# Mutating an antibody Fv against a TetR/AcrR family regulator

The target is a TetR/AcrR family transcriptional regulator C-terminal domain-containing protein from Rhizobium radiobacter: MRKGLEETLTDFATRLLNIFMSRSMIGVYRVVVSEASRLPDLSANFYRNGPDRGADWVADILKEAQGRGEIHVDDPKSAAQQFIGILRGNLYMEIVLGLRKPLDPEEIARAAVSAVDLFLNGVKARI

The starting Fv: VH: EVQLQESGPSLVKPSQTLSLTCSVTGVSITSGYWNWIRKFPGNKFEYMGYIYYNGYTIYNPSLKSRISFTRDTSKNQFYLKLNSVTTEDTATYYCAINGMGIWGAGTTVTVSS VL: DVVMTQSPVSLPVSLGDQASISCRSSQSDIWFPLLSYLHWFLQKPGQSPKLLIYKESNRASGVPDRFSGSGSGTDFTFKISRVEAEDLGVYFCFQEAVKTSTFGGGTKLEIK

The predicted pose of the binder on its target:
């Protein structure tokens, strides 16, 4: 059962990082980036159905938490995109470039907790 | 130990408002979130929504026009009101804490003329 | 609206058999599973519902290890490795999500 915003975002981050670290997702991301200038419809469809849609779902979680008074965000979609951006971090670029191995389960758990902590300290309720 | 108990009328006439109380012992309702659920004849459950410790509410969209939740922290109770009831609202009503690990015993409400 | 389709509706078993119950969510969005939880409950005759499995696979406190849950995405499974007489009742899944939370239709476990 959902116990609050922090647990919800941590579960989401862990689940999403597991997808990000999969061989198949790394491969898909590499292909989309390499073909973006030649096949712009491919990159647009990837973005619309992947990251953009994911940010919409996270934005809905943030809207509910703001309604409860747990956070304050002026633009829930932008905040969601920023949260997912923190989760990817610079580390994901290194992984996609082949400079670092994908995170293992313990590393994923720590990364999820760290990203959620950083994000929540930036969006705490004001006034 | 946490306990929840539902109370209210067992019989309500169509078009009236159903009012139920959940009395909580063992923990304060000033934390967590507090759920209402109902079970229809035939073992079909419906999640009705919750009230958060600060009074924020979430309702099942199918009920949103007819339902409201309130609370009284001094009595450690939270409440359900369901307006304009019909025979289709005949059910056993339950309250539950947080992730529904602990439920009340349930109270059966019949809507009949 | 999200519909949780639970099968079978009735499950007659002999004592000691394995029992398996499935739930399928009508929500096909690939992001929904990352932001939702699936739980399993049992209501024995004359009793309040009891939480058995939360967040797909975690046993609630005091729940024997013969009960297990698995699955992800749209398809979820609940299993009893060896049915005992005290397991009689109606099992149901519950999908908790930000927009809607929905119970499955239930499975009546009957000892044959």

The site combines a helical surface with the target's N-terminus. On the helices, F12, L16, I19, W57 and I61 form a hydrophobic patch bordered by charged residues, including D11, R15, R53 and D60. The light chain (LC) covers this patch, mainly through CDR-L1. The heavy chain (HC) meets E64 through E70 with CDR-H2, and both chains reach M1 and R2.

Binder residues carry an HC or LC label, and unlabeled residues belong to the target. Numbering is sequential along each chain. All structures here are computed, so read every binding effect as a prediction, not a measurement. Each mutant is built on and compared with the incumbent, the best design so far.

## HC Y33F

HC Y33, in CDR-H1, rests against R2. Under Y33F, predicted affinity moves upward, and this mutant becomes the incumbent.

The phenylalanine keeps R2 and also reaches R68, although LC E96 loses its packing against R2. The tyrosine hydroxyl had no hydrogen bond to the target, so a plain ring may sit more comfortably between the arginines.

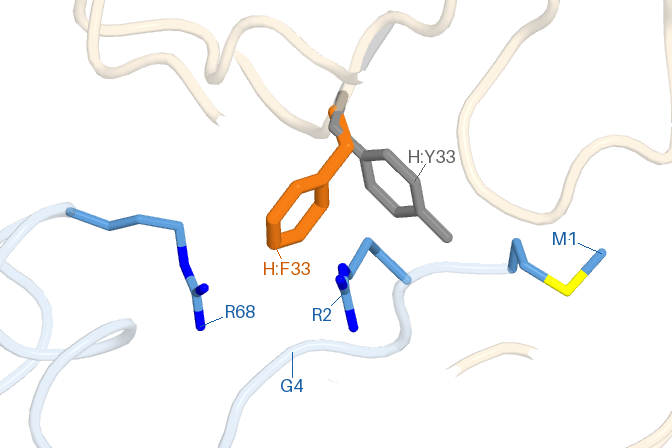
HC Y33F near target M1, R2 and R68, with the old side chain gray, the new one orange and target residues blue. Throughout, dashed lines are the polar contacts of just the one model drawn; the discussion ignores those that don't recur across predictions.

## HC Y52W/LC E96L

HC Y52, in CDR-H2, lies against R68 and hydrogen-bonds to E70. LC E96, in CDR-L3, touches M1 and binds R2 through a salt bridge and a backbone hydrogen bond. Incorporating this pair is predicted to reduce affinity sharply, so the incumbent stays.

The tryptophan retains R68 but loses E70, and the leucine finds no stable partner. HC Y50 also lets go of R68. Lost polar contacts are a plausible cause, but either mutation could be responsible.

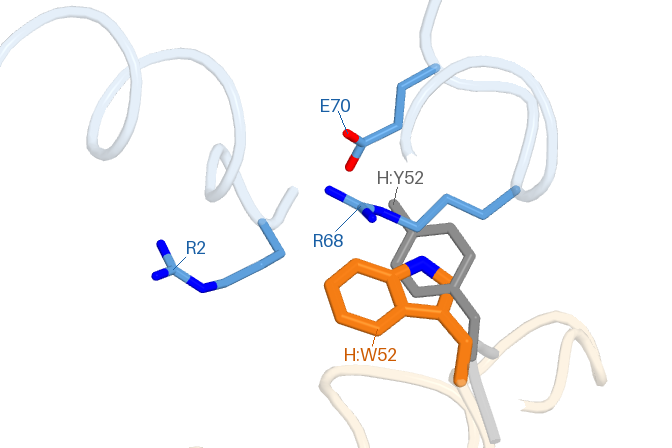
HC Y52W with target R2, R68 and E70.

## LC D29E/P33I

Both positions are in CDR-L1. LC D29 forms a salt bridge with R53 and a hydrogen bond with W57, while the LC P33 backbone bonds to R15. Modeled together, the mutations appear to enhance binding, and both are carried forward.

The glutamate preserves the aspartate's contacts, whereas the isoleucine only grazes R15. Elsewhere, LC I30 now meets I19 and LC E96 packs against R2 again, while LC V98 loses E64. A longer acid or the removal of proline's constraint may let the loop settle differently; neither is isolated.

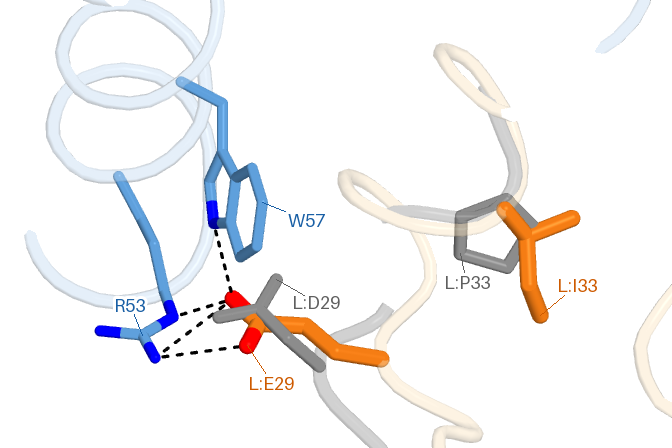
LC D29E/P33I with target R53 and W57.

## HC N98F/LC Y37K

HC N98, in CDR-H3, only brushes R2. LC Y37, in CDR-L1, lies against D11 and R15 and hydrogen-bonds to D11. This variant is predicted to be a much weaker binder than the incumbent and is dropped.

The phenylalanine reaches M1, but LC F41 and LC E96 lose it. The lysine bonds to T8 and gives up both D11 and R15. It may be a poor substitute for a ring spanning opposite charges, though the HC mutation could contribute too.

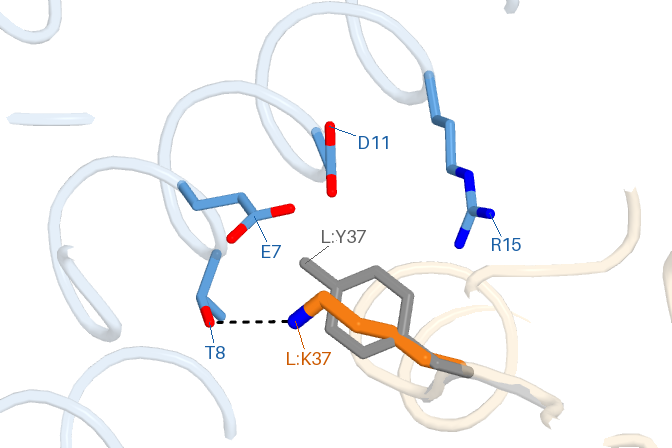
LC Y37K with target E7, T8, D11 and R15.

## LC I30F/F32M

In CDR-L1, LC I30 touches I19 and LC F32 touches W57. If I30F/F32M is introduced, the predicted verdict for binding is impairment, and the incumbent stands.

Both replacements keep their partners. Farther away, contacts form with K3 while some with M1 and D60 disappear. Methionine may fit W57 less well than a ring does, but the contacts offer no clear explanation.

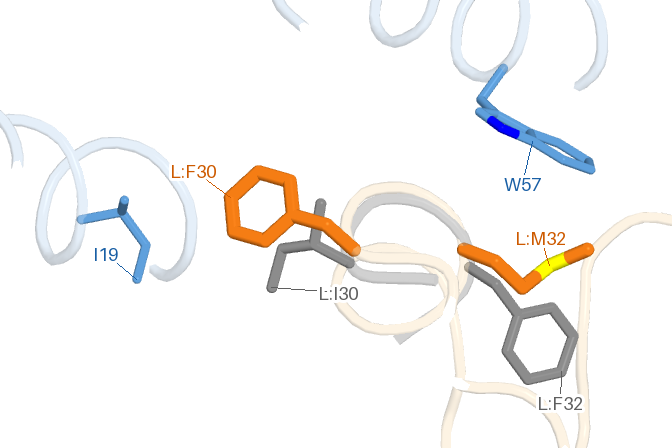
LC I30F/F32M with target I19 and W57.

## HC I58V/LC L34V

HC I58, in CDR-H2, leans on E64. LC L34, in CDR-L1, nestles against F12, R15, L16 and I19, with a backbone hydrogen bond to R15. Under these mutations, computed affinity moves downward, and neither is kept.

HC V58 still touches E64. LC V34 holds F12 and R15 but no longer reaches L16 or I19. Underfilling the hydrophobic patch is the likelier cause, although the pair is not separated.

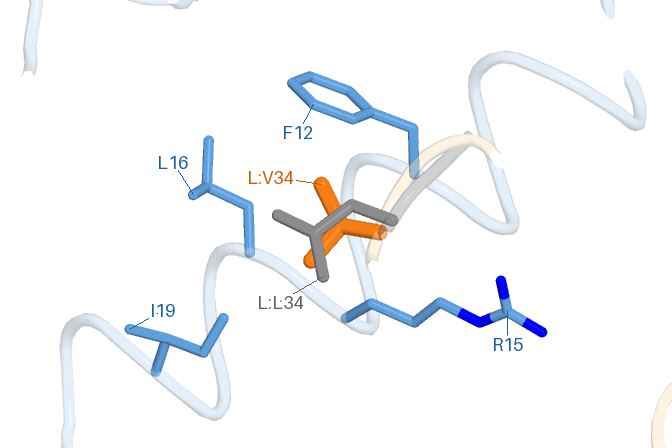
LC L34V with target F12, R15, L16 and I19.

## LC W31H

LC W31, in CDR-L1, sits among F12, L16, G50, R53, G54 and W57 and hydrogen-bonds to the N49 backbone. Incorporating W31H is expected to reduce affinity severely, so the tryptophan stays.

The mutant cannot be placed on the target with confidence, so its contacts are unknown. The target's glycines presumably leave a hollow that a broad indole fills and a smaller, more polar histidine cannot.

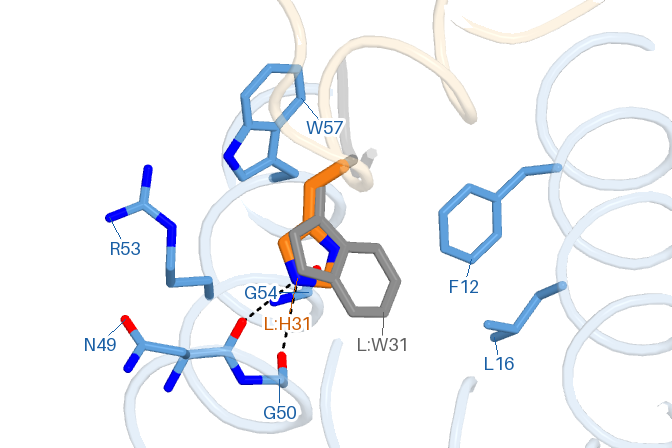
LC W31H with target F12, L16, N49, G50, R53, G54 and W57.

## LC Y54F/E96K

LC Y54, a framework residue, has only a glancing contact with M1. LC E96 packs against M1 and R2, and holds R2 by its salt bridge and backbone bond. This combination appears in the model to impair binding and is set aside.

Neither new residue holds on to the target. HC Y53 picks up M1 as LC H39 and LC F41 lose it. Reversing the charge beside R2 probably hurts, consistent with the earlier E96L mutant, though both carry a second mutation.

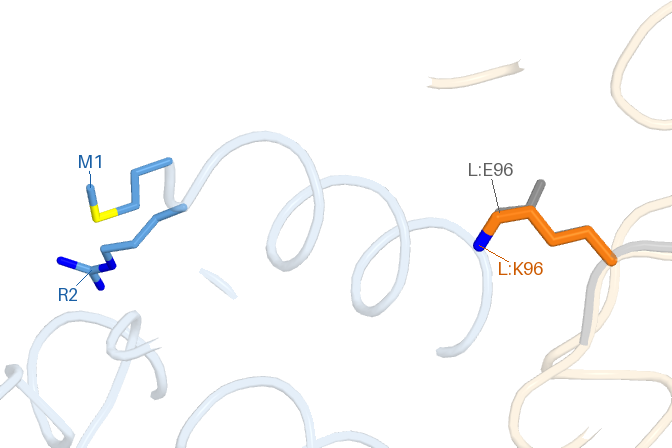
LC E96K with target M1 and R2.

## HC Y56G/LC L35D

HC Y56, in CDR-H2, covers G67 and R68. LC L35, in CDR-L1, contacts F12, W57 and I61. The resulting variant is by far the weaker binder in the prediction, leaving the incumbent in place.

No reliable bound arrangement emerges. Glycine removes an entire ring, and aspartate brings a charge to a hydrophobic surface where shedding water is costly. Either could account for the result.

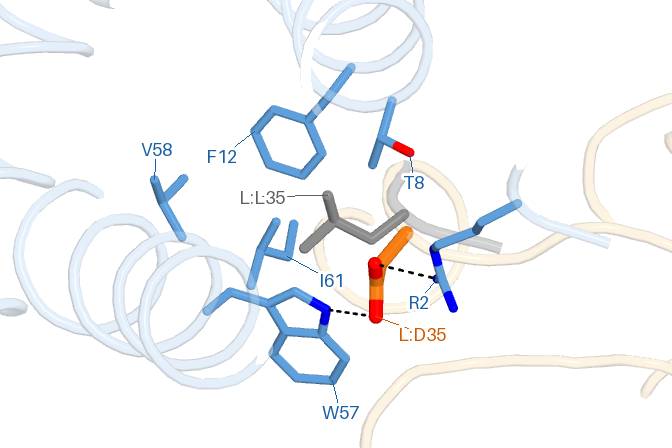
LC L35D with target F12, W57, V58 and I61 among the surrounding residues.

## HC G99D/LC V98P

HC G99, in CDR-H3, has marginal contact with M1 and R2. LC V98, in CDR-L3, rests on D60 and I61. With both mutations introduced, the predicted verdict is improvement, and this mutant takes over as incumbent.

The proline keeps I61 and trades D60 for M1 and W57. HC F33 gains K3, while LC H39 and LC F41 lose M1. The aspartate has no lasting target contact. Proline may help through hydrophobic packing and a stiffer loop, but a longer-range attraction between the aspartate and the basic N-terminus is also possible.

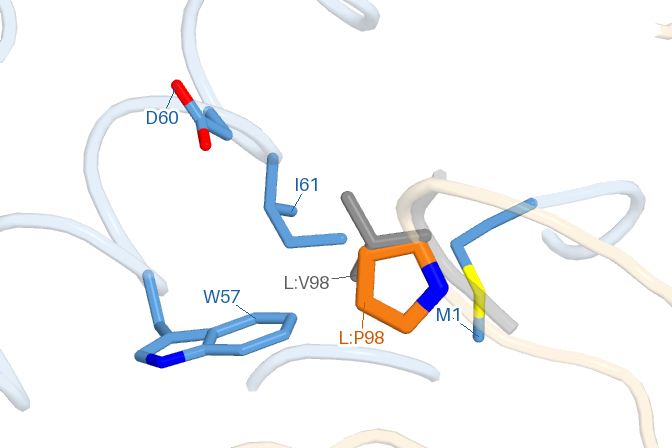
LC V98P with target M1, W57, D60 and I61.

## LC Y37D/E96D

LC Y37 now lies against M1, K3, D11 and R15, still hydrogen-bonded to D11. LC E96 touches M1, bonds to the R2 backbone and forms salt bridges with R2 and K3. Under Y37D/E96D, modeled affinity moves downward, and the incumbent is retained.

LC D37 makes salt bridges with K3 and R15 but sits close to the like-charged D11. LC D96 keeps only R2, and HC Y50 loses its hydrogen bonds to E64 and R68. Repulsion and lost packing may outweigh the new ion pairs.

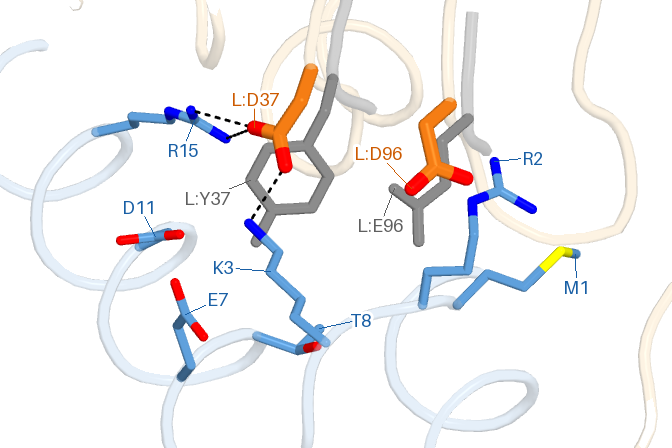
LC Y37D/E96D with target M1, R2, K3, D11 and R15.

## HC I58S/LC E96D

HC I58 contacts E64, and LC E96 engages M1, R2 and K3. Incorporating these mutations is predicted to leave affinity about the same, so the incumbent remains.

The serine hardly reaches E64, but HC Y56 now packs there, and HC Y52 bonds to E70. The aspartate keeps the R2 salt bridge. Unless the effects cancel, a shorter acid seems tolerable at LC 96 and bulk seems dispensable at HC 58.

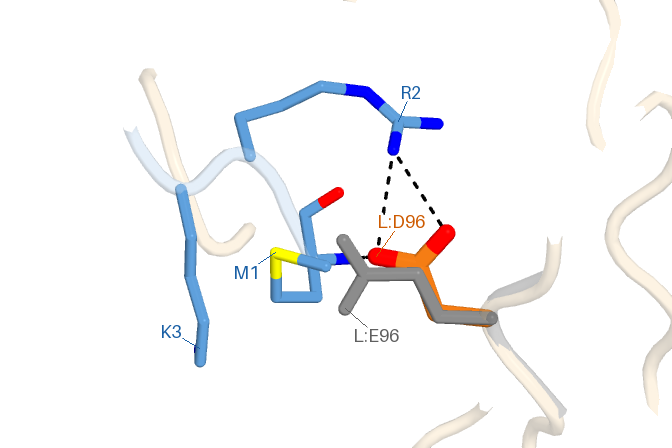
LC E96D with target M1, R2 and K3.

## LC Y37D

Here the only change is at LC Y37, whose ring spans M1, K3, D11 and R15. Modeled alone, Y37D appears to impair binding heavily and is not adopted.

The aspartate again pairs with K3 and R15 while crowding D11. LC K55 ends up near the like-charged K3, and HC Y50 again loses its hydrogen bonds. Together with the Y37K mutant, this suggests that a neutral, hydrogen-bonding ring suits this mixed-charge surface better than either charge. The contacts do not explain why adding E96D softens the predicted loss.

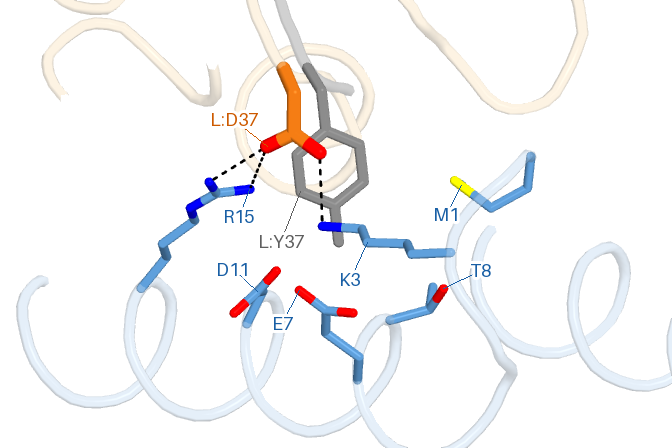
LC Y37D with target K3, D11 and R15 among its neighbors.

## LC W31Y/K99L

LC W31 fills its hollow, now bonding to the backbones of both N49 and G50. LC K99, in CDR-L3, forms a salt bridge with D60. Against the incumbent, this variant is predicted to be a much weaker binder and is discarded.

The tyrosine keeps F12, L16, G54 and W57 but loses G50, R53 and the backbone bonds. The leucine touches D60 but cannot pair with its charge. The result fits a preference for the indole, as W31H suggests, though the lost salt bridge may share the blame.

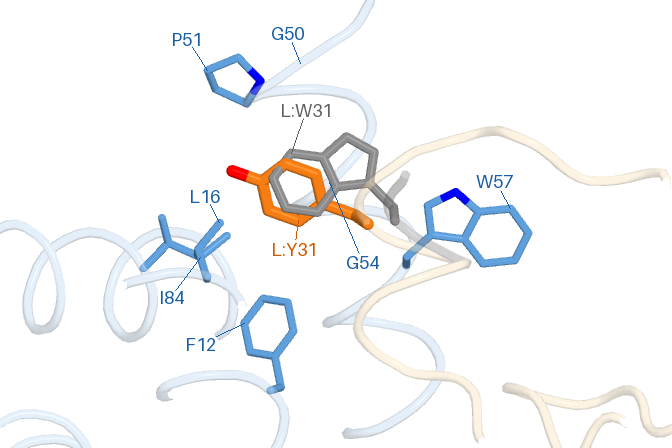
LC W31Y with target F12, L16, G50, G54 and W57.

## The final design

The best design carries HC Y33F/G99D and LC D29E/P33I/V98P. It is predicted to bind far better than the start, with a confidently modeled interface.

Its sequence: VH: EVQLQESGPSLVKPSQTLSLTCSVTGVSITSGFWNWIRKFPGNKFEYMGYIYYNGYTIYNPSLKSRISFTRDTSKNQFYLKLNSVTTEDTATYYCAINDMGIWGAGTTVTVSS VL: DVVMTQSPVSLPVSLGDQASISCRSSQSEIWFILLSYLHWFLQKPGQSPKLLIYKESNRASGVPDRFSGSGSGTDFTFKISRVEAEDLGVYFCFQEAPKTSTFGGGTKLEIK

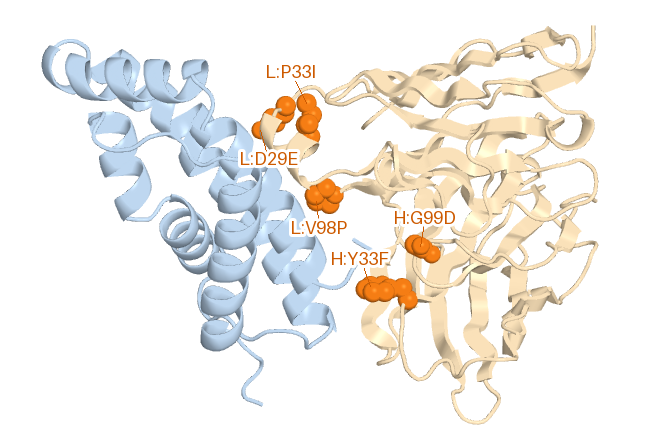
The whole final complex, with the target pale blue, the binder pale orange and side chains that differ from the start as orange spheres.

## What this target wants

The predictions favor an interface carried by CDR-L1. Single mutations give the clearest support for tryptophan at LC 31, in the hollow by G50 and G54, and for tyrosine at LC 37, across D11 and R15. They also favor phenylalanine over tyrosine at HC 33, between R2 and R68.

Paired mutations give less certain support for leucines at LC 34 and LC 35 on the hydrophobic patch, proline at LC 98 against W57 and I61, and tyrosines at HC 52 and HC 56 beside R68. Around the rim, the favored designs match charges: an acid at LC 29 for R53, an acid at LC 96 for R2, and lysine at LC 99 for D60.

The models argue against shrinking the hydrophobic anchors, putting charge on the F12/W57/I61 patch, or removing the acid beside R2. They also disfavor trading the LC 37 ring for a charge, even when that creates new salt bridges.